Designing a minibinder for a LAGLIDADG homing endonuclease domain

The surface this binder covers is mostly helical: a hydrophobic patch bordered by polar and charged side chains, several of them acidic. It belongs to the target, a homing endonuclease LAGLIDADG domain-containing protein from Mycobacteriaceae. The binder is an 81-residue minibinder.

Target sequence, which may be one domain of the protein: MPLPQHGPGRKHSRTIALGPWRQDLVDQATEDFLRGLIHSDGCRVIANDRGVASIRYHFTNRSEDILGLFTDALDNLDIPWTRSTKYVVSIYRKAATARLDEFIGPKR

Starting binder: SVGAVIPILKYIYPLMLAGFGSKSVLNGAEYMINTLIRKMPKYSNEIKEFLRLFKEYKKGKKPDEKKMKNILKKLERKANQ

Predicted starting complex, target first:
């Protein structure tokens, strides 16, 4: 199935249609953006899952637009998330929280 | 690579305005700017000035849109030399 291209075949104005090294910088900037969001309005908790500790991240915001910036950034890094409440996005899959642990770091 | 700095900064400026009153978005944008300073030493003076203006905005001052846009134009000229 052919994917439609944005723009009529010239692809000008696309900032992410670049080589692998440019994508690497975009990924690092996305990680930094997420780090700022989680450090400001997020938390990392250890849940008791039937006697086994599991890591979870939560991000809370009353603005749907800001929640969308958060989930878009996660999507760009292929990190799955769940909308756990109207104002909360959560990350609970083991591989996803391990990925966040690579760059979030301690709050502050 | 110069080709990524300018698009990232051009993306950050609307985030700054959209993040009006949002500490989370502004902190995220600031972390992005600091990464660019570290990764792009050739342009660090210009990016540091952008960061200085961004921090004034974070403290509640009106955004200096003209100066920020002029920094982006200066970066574009350096990138095209």
């Amino acid at each position: 199935m052919p994917l439609p291209q944005h723009g009529p075949g010239r692809k000008h104005s696309r900032t992410i249609a670049l080589g692998p090294w440019r994508q690497d910088l975009v990924d690092q900037a996305t990680e930094d953006f997420l780090r700022g969001l989680i450090h400001s309005d997020g938390c990392r908790v250890i849940a008791n899952d039937r006697g086994v500790a599991s890591i979870r991240y939560h991000f809370t915001n009353r603005s749907e637009d800001i929640l969308g910036l958060f989930t878009d950034a996660l999507d760009n890094l292929d990190i799955p998330w769940t909308r756990s409440t109207k104002y909360v996005v959560s990350i609970y899959r083991k591989a996803a929280t391990a990925r966040l642990d690579e760059f979030i770091g301690p709050k502050r | 690579s110069v080709g990524a700095v300018i698009p990232i900064l051009k993306y950050i400026y609307p985030l700054m305005l959209a993040g009006f009153g949002s500490k989370s978005v502004l902190n995220g944008a600031e972390y992005m700017i600091n990464t660019l300073i570290r990764k792009m030493p050739k342009y660090s003076n210009e990016i540091k000035e952008f960061l200085r203006l961004f921090k004034e905005y974070k403290k509640g001052k009106k955004p200096d849109e003209k100066k920020m846009k002029n920094i982006l134009k200066k970066l574009e000229r350096k990138a095209n030399q």

At the start, the binder's first helix lays A4, I8 and L15 across target R22, L25, A29, F33 and L69. Its second helix adds nonpolar contacts through V25, M32 and L36, and sets Y31 over target G36. Along that helix, binder S24, N27, T35 and K39 form hydrogen bonds to target D41, S40, D32 and Q28, respectively.

Nothing here is measured in a lab: structures and outcomes alike are computed predictions. Each trial edits the incumbent, the best binder so far, and is compared with it.

Trial 1. What does S22E do in the loop between the binder's first two helices?

Prediction: The edit is disfavored by the calculation and is dropped. Serine only grazes target I66, and with glutamate the binder cannot be placed reliably. So light a contact explains little, though a longer, negative side chain may sit poorly near the target's acidic residues.

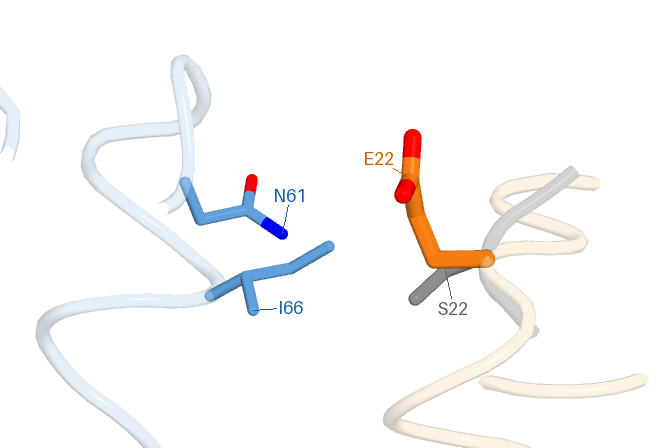
S22E, with the old side chain in gray, the new one in orange, and target N61 and I66 in blue. The close-ups each come from a single predicted structure, whose polar contacts are dashed; some don't hold up in repeat predictions, and the text doesn't count them.

Trial 2. How does S24L, in the second helix, fare?

Prediction: It ranks lower, so serine stays. Binder S24 rests against target L37 and hydrogen-bonds to D41, whereas the variant has no dependable pose. Leucine cannot make that bond, and it probably presses nonpolar bulk against a carboxylate that needs a polar partner.

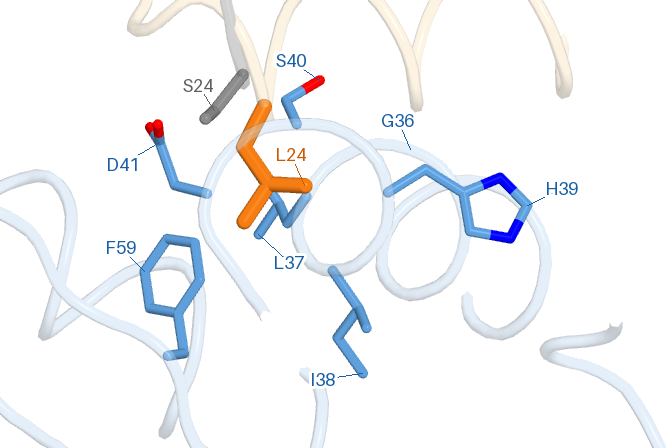
S24L beside target L37, S40, D41 and F59.

Trial 3. What follows from Y31F, which removes a hydroxyl in the second helix?

Prediction: The edit is predicted to impair binding and is not kept. Tyrosine lies against target D32, R35 and G36, and with phenylalanine the binder's position becomes uncertain. The hydroxyl may suit these charged surroundings, although the starting model shows no hydrogen bond from it to the target.

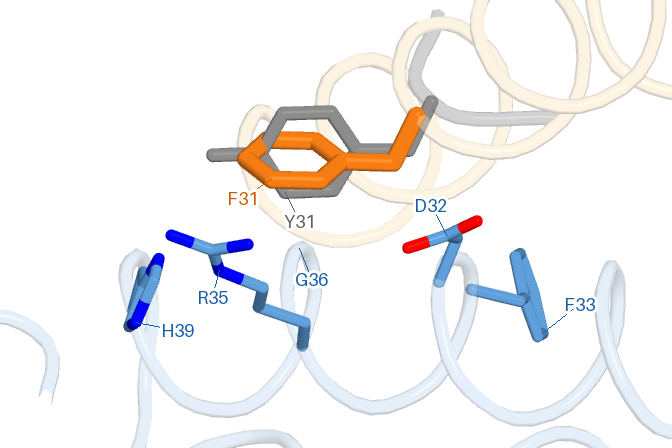
Y31F with target D32, R35, G36 and H39.

Trial 4. Does K39M, late in the second helix, change the ranking?

Prediction: The variant ranks about the same, and the incumbent stays. Lysine leans on target L25 and hydrogen-bonds to Q28, while methionine touches both without the bond. Binder R38 now bonds to target Q28, and binder M40 meets target L25 as binder I8 leaves it. Neighbors may thus compensate for the missing lysine.

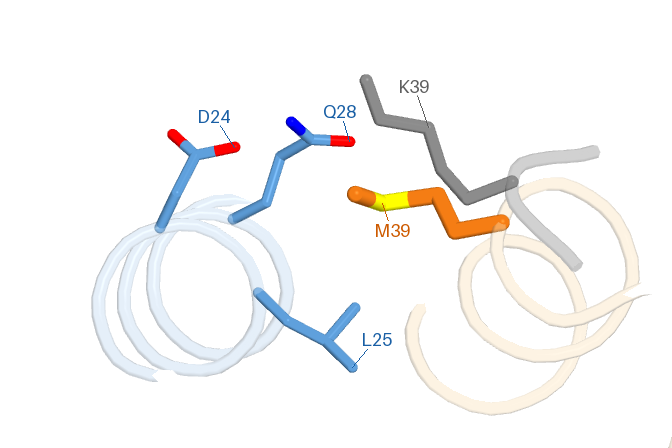
K39M near target D24, L25 and Q28.

Trial 5. What happens when A29I enlarges a side chain in the binder's second helix?

Prediction: Predicted affinity decreases, and alanine is retained. Binder A29 makes only glancing contact with target F33, and the isoleucine variant yields no trustworthy arrangement. A light contact need not mean spare room: the branched side chain may crowd the interface or the binder's own fold.

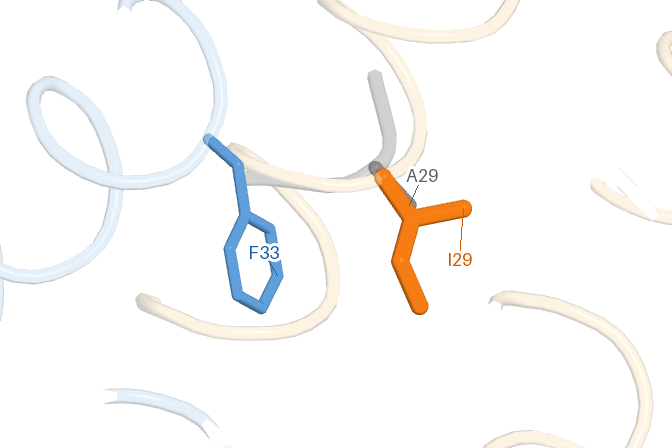
Binder edit A29I next to target F33.

Trial 6. What is the effect of N27D, an exchange of amide for carboxylate in the second helix?

Prediction: It underperforms in silico and is set aside. Asparagine hydrogen-bonds to target S40, but the aspartate variant is too uncertainly placed to show its contacts. The side chains are similar in shape, so the likely causes are the loss of a hydrogen-bond donor or repulsion from nearby target D41.

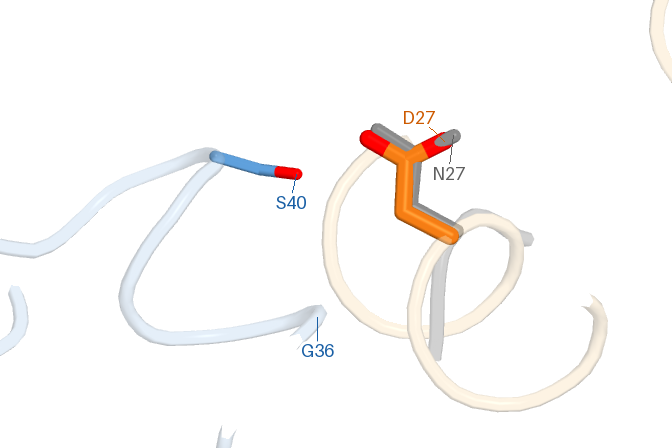
N27D with target G36 and S40.

Trial 7. How does Y31N, which puts a small amide in the second helix, compare?

Prediction: The calculation disfavors it, and tyrosine remains. The ring that covers target D32, R35 and G36 is gone, and no clear binding mode emerges. Taken with Y31F, this suggests that neither a ring nor a polar group suffices alone. Tyrosine supplies both.

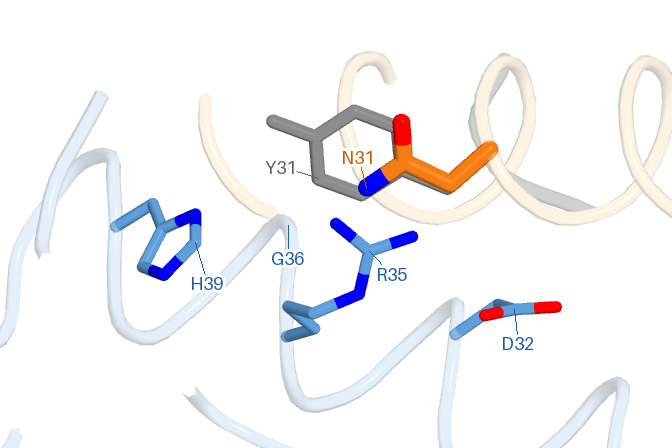
Y31N alongside target D32, R35, G36 and H39.

Trial 8. What comes of P63L, in a loop later in the binder chain?

Prediction: Predicted affinity is essentially unchanged, so the edit is not adopted. Neither proline nor leucine keeps contact with the target. Elsewhere, binder F20 settles against target L69 while binder L15 leaves target F33, shifts that may offset each other.

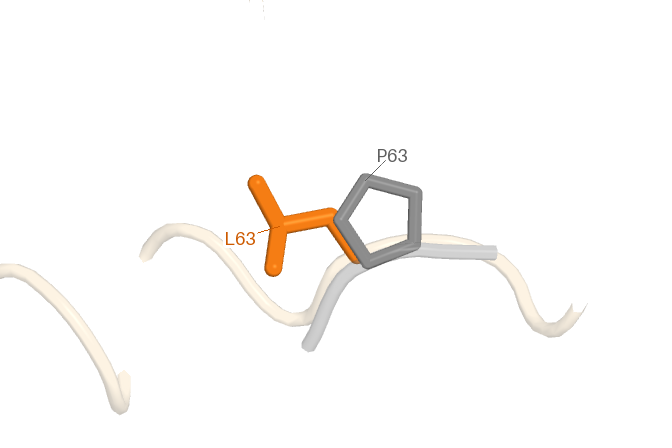
P63L, with no target residue close enough to draw.

Trial 9. Where does Y11I, in the first helix, rank?

Prediction: It ranks lower than the incumbent, which stands. Tyrosine just brushes target L69, and the variant cannot be positioned with confidence. That faint contact does not account for the result. Perhaps the ring supports local packing in a way that shorter, beta-branched isoleucine cannot.

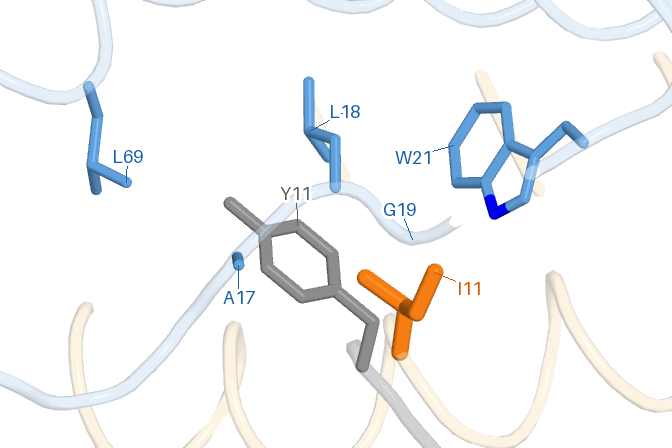
Y11I with target L18, W21 and L69.

Trial 10. What does M32N do in the middle of the second helix?

Prediction: The edit is predicted to impair binding and is discarded. Methionine nestles against target A29 and F33, while asparagine leaves the complex poorly defined. A short amide is probably a poor match for this nonpolar patch, where it would shed water without finding good hydrogen-bond partners.

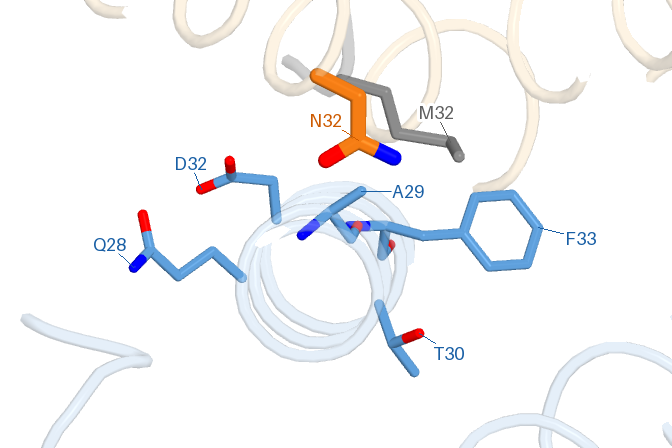
M32N among target A29, D32 and F33.

Trial 11. What about M32A, a small nonpolar residue at the same position?

Prediction: This variant underperforms in silico, so methionine stays. Without the long side chain reaching target A29 and F33, the binder has no reliable placement. Since alanine adds no polarity, the two edits at this position together suggest that nonpolar bulk and reach matter.

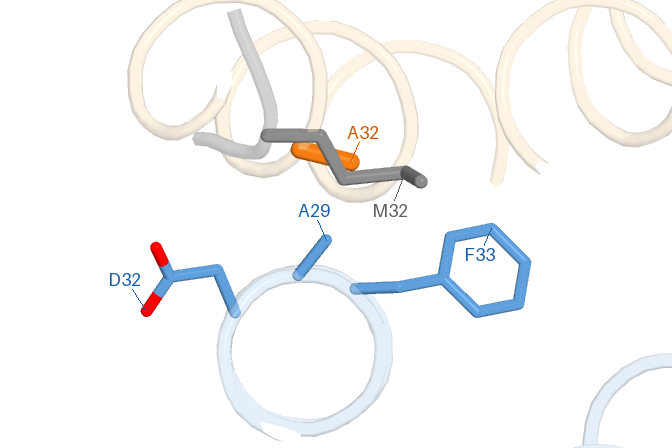
M32A facing target A29, D32 and F33.

Trial 12. What follows from F20Y, which adds a hydroxyl in the loop between the first two helices?

Prediction: The edit is favored by the calculation, and this variant becomes the incumbent. Neither ring holds a steady contact with the target in this comparison, so the contacts offer no explanation. A hydroxyl may simply suit a partly exposed loop position.

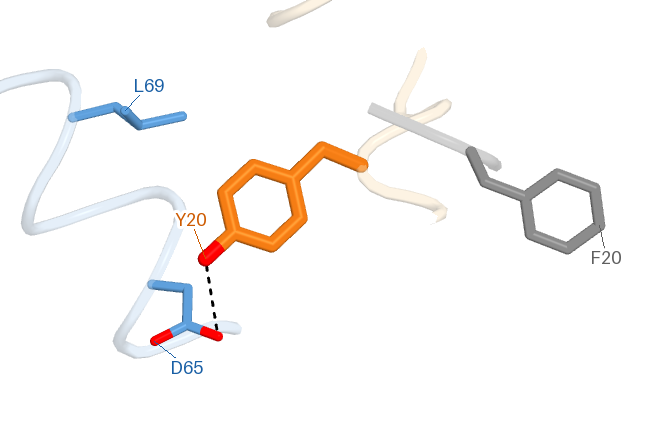
F20Y near target D65 and L69.

Trial 13. How does S22E fare with Y20 now in the same binder loop?

Prediction: It ranks far lower, and the F20Y design stands. As before, serine lightly touches target I66 and the glutamate variant has no settled pose. The same direction on both backgrounds suggests a mismatch of size or charge, possibly involving target D41.

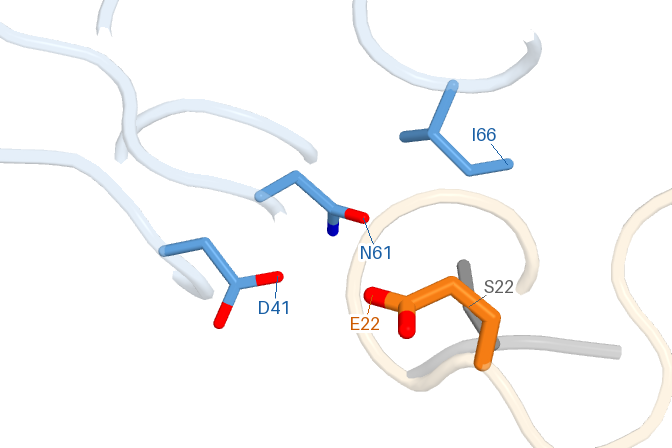
S22E with target D41, N61 and I66.

Trial 14. What is the effect of P14D, in the first helix?

Prediction: Predicted affinity increases greatly, and P14D joins F20Y in the incumbent. Neither proline nor aspartate has a lasting target contact. Elsewhere, binder Y11, Y20 and N27 gain contact with target F33, I66 and G36, respectively, while binder S24 loses a contact with target F59. Proline lacks the backbone NH that helical hydrogen bonding uses, so replacing it may let the helix seat better. This trial cannot separate removing proline from adding aspartate.

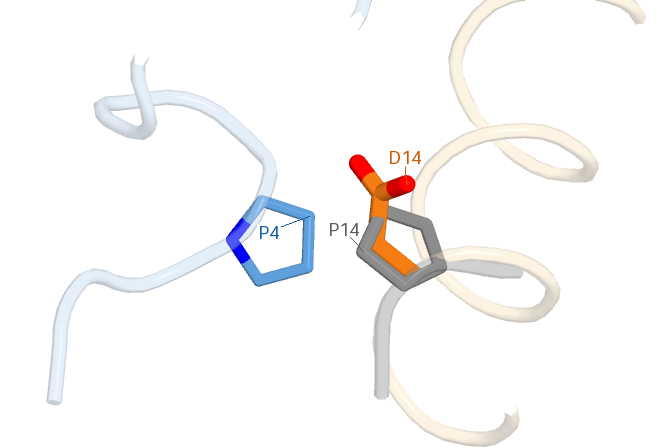
P14D with target P4.

Trial 15. What happens with V25M, early in the second helix?

Prediction: The calculation strongly disfavors it, and valine is kept. Valine sits firmly against target I66, whereas methionine only skims F33, L37, I66 and L69. Binder I8 also loses target L25, and binder Y11 and L15 both lose target F33. The longer side chain seems to prop the surfaces apart, disturbing the first helix too.

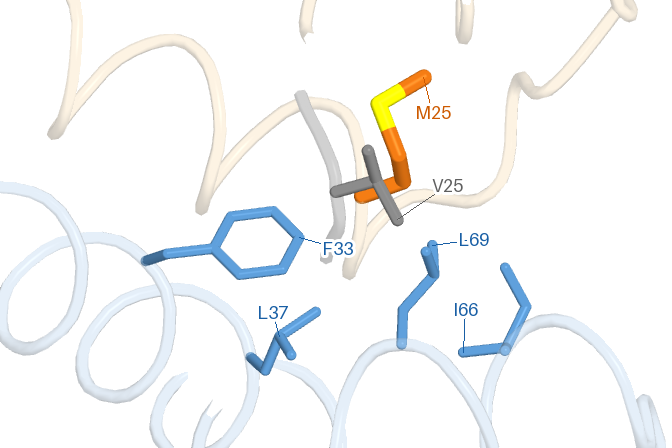
V25M amid target F33, L37, I66 and L69.

Trial 16. How does T35S, which removes a methyl group in the second helix, compare?

Prediction: It outperforms the incumbent in silico and is carried forward. Both side chains hydrogen-bond to target D32. Binder N27 moves its hydrogen bond from target S40 to the backbone of target G36. Binder S24 regains target F59 and binder Y31 reaches target H39, while binder L15 loses target F33. Shedding the branch may let the helix settle differently while keeping its hydroxyl.

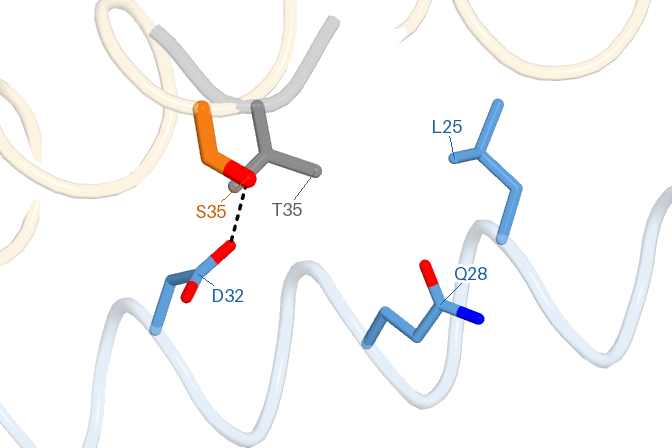
T35S beside target L25, Q28 and D32.

The best design overall carries P14D, F20Y and T35S. It ranks far higher than the start, and its interface is predicted with confidence.

Final binder: SVGAVIPILKYIYDLMLAGYGSKSVLNGAEYMINSLIRKMPKYSNEIKEFLRLFKEYKKGKKPDEKKMKNILKKLERKANQ

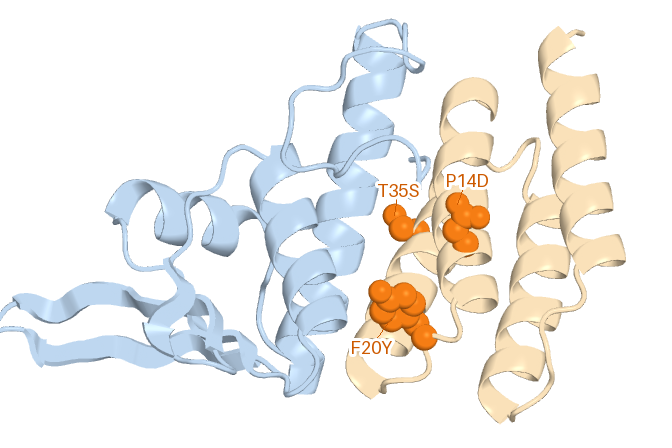
The whole final complex, with the target in pale blue, the binder in pale orange, and side chains that differ from the start as orange spheres.

What does this target want from a binder? The predictions favor closely fitted nonpolar side chains on the binder's second helix: a long M32 against target A29 and F33, a compact V25 against target I66 and L69, and a small alanine at position 29. In the final model, binder Y11 and Y20 extend this cover over target F33, I66 and L69, while binder A4, I8, L36 and M40 gather around target L25.

Along the polar border, the predictions favor small hydroxyls at binder positions 24 and 35 for target D41 and D32, and a neutral amide at 27. They favor tyrosine at 31, which in the final model hydrogen-bonds to target H39. Binder K39 ends up in a salt bridge with target D32, though methionine is tolerated there in the starting design. Outside the direct contacts, aspartate is strongly preferred to proline at binder position 14.

The predictions argue against negative charge at binder positions 22 and 27, extra bulk at 24, 25 and 29, shortening M32, and replacing either Y11 or Y31.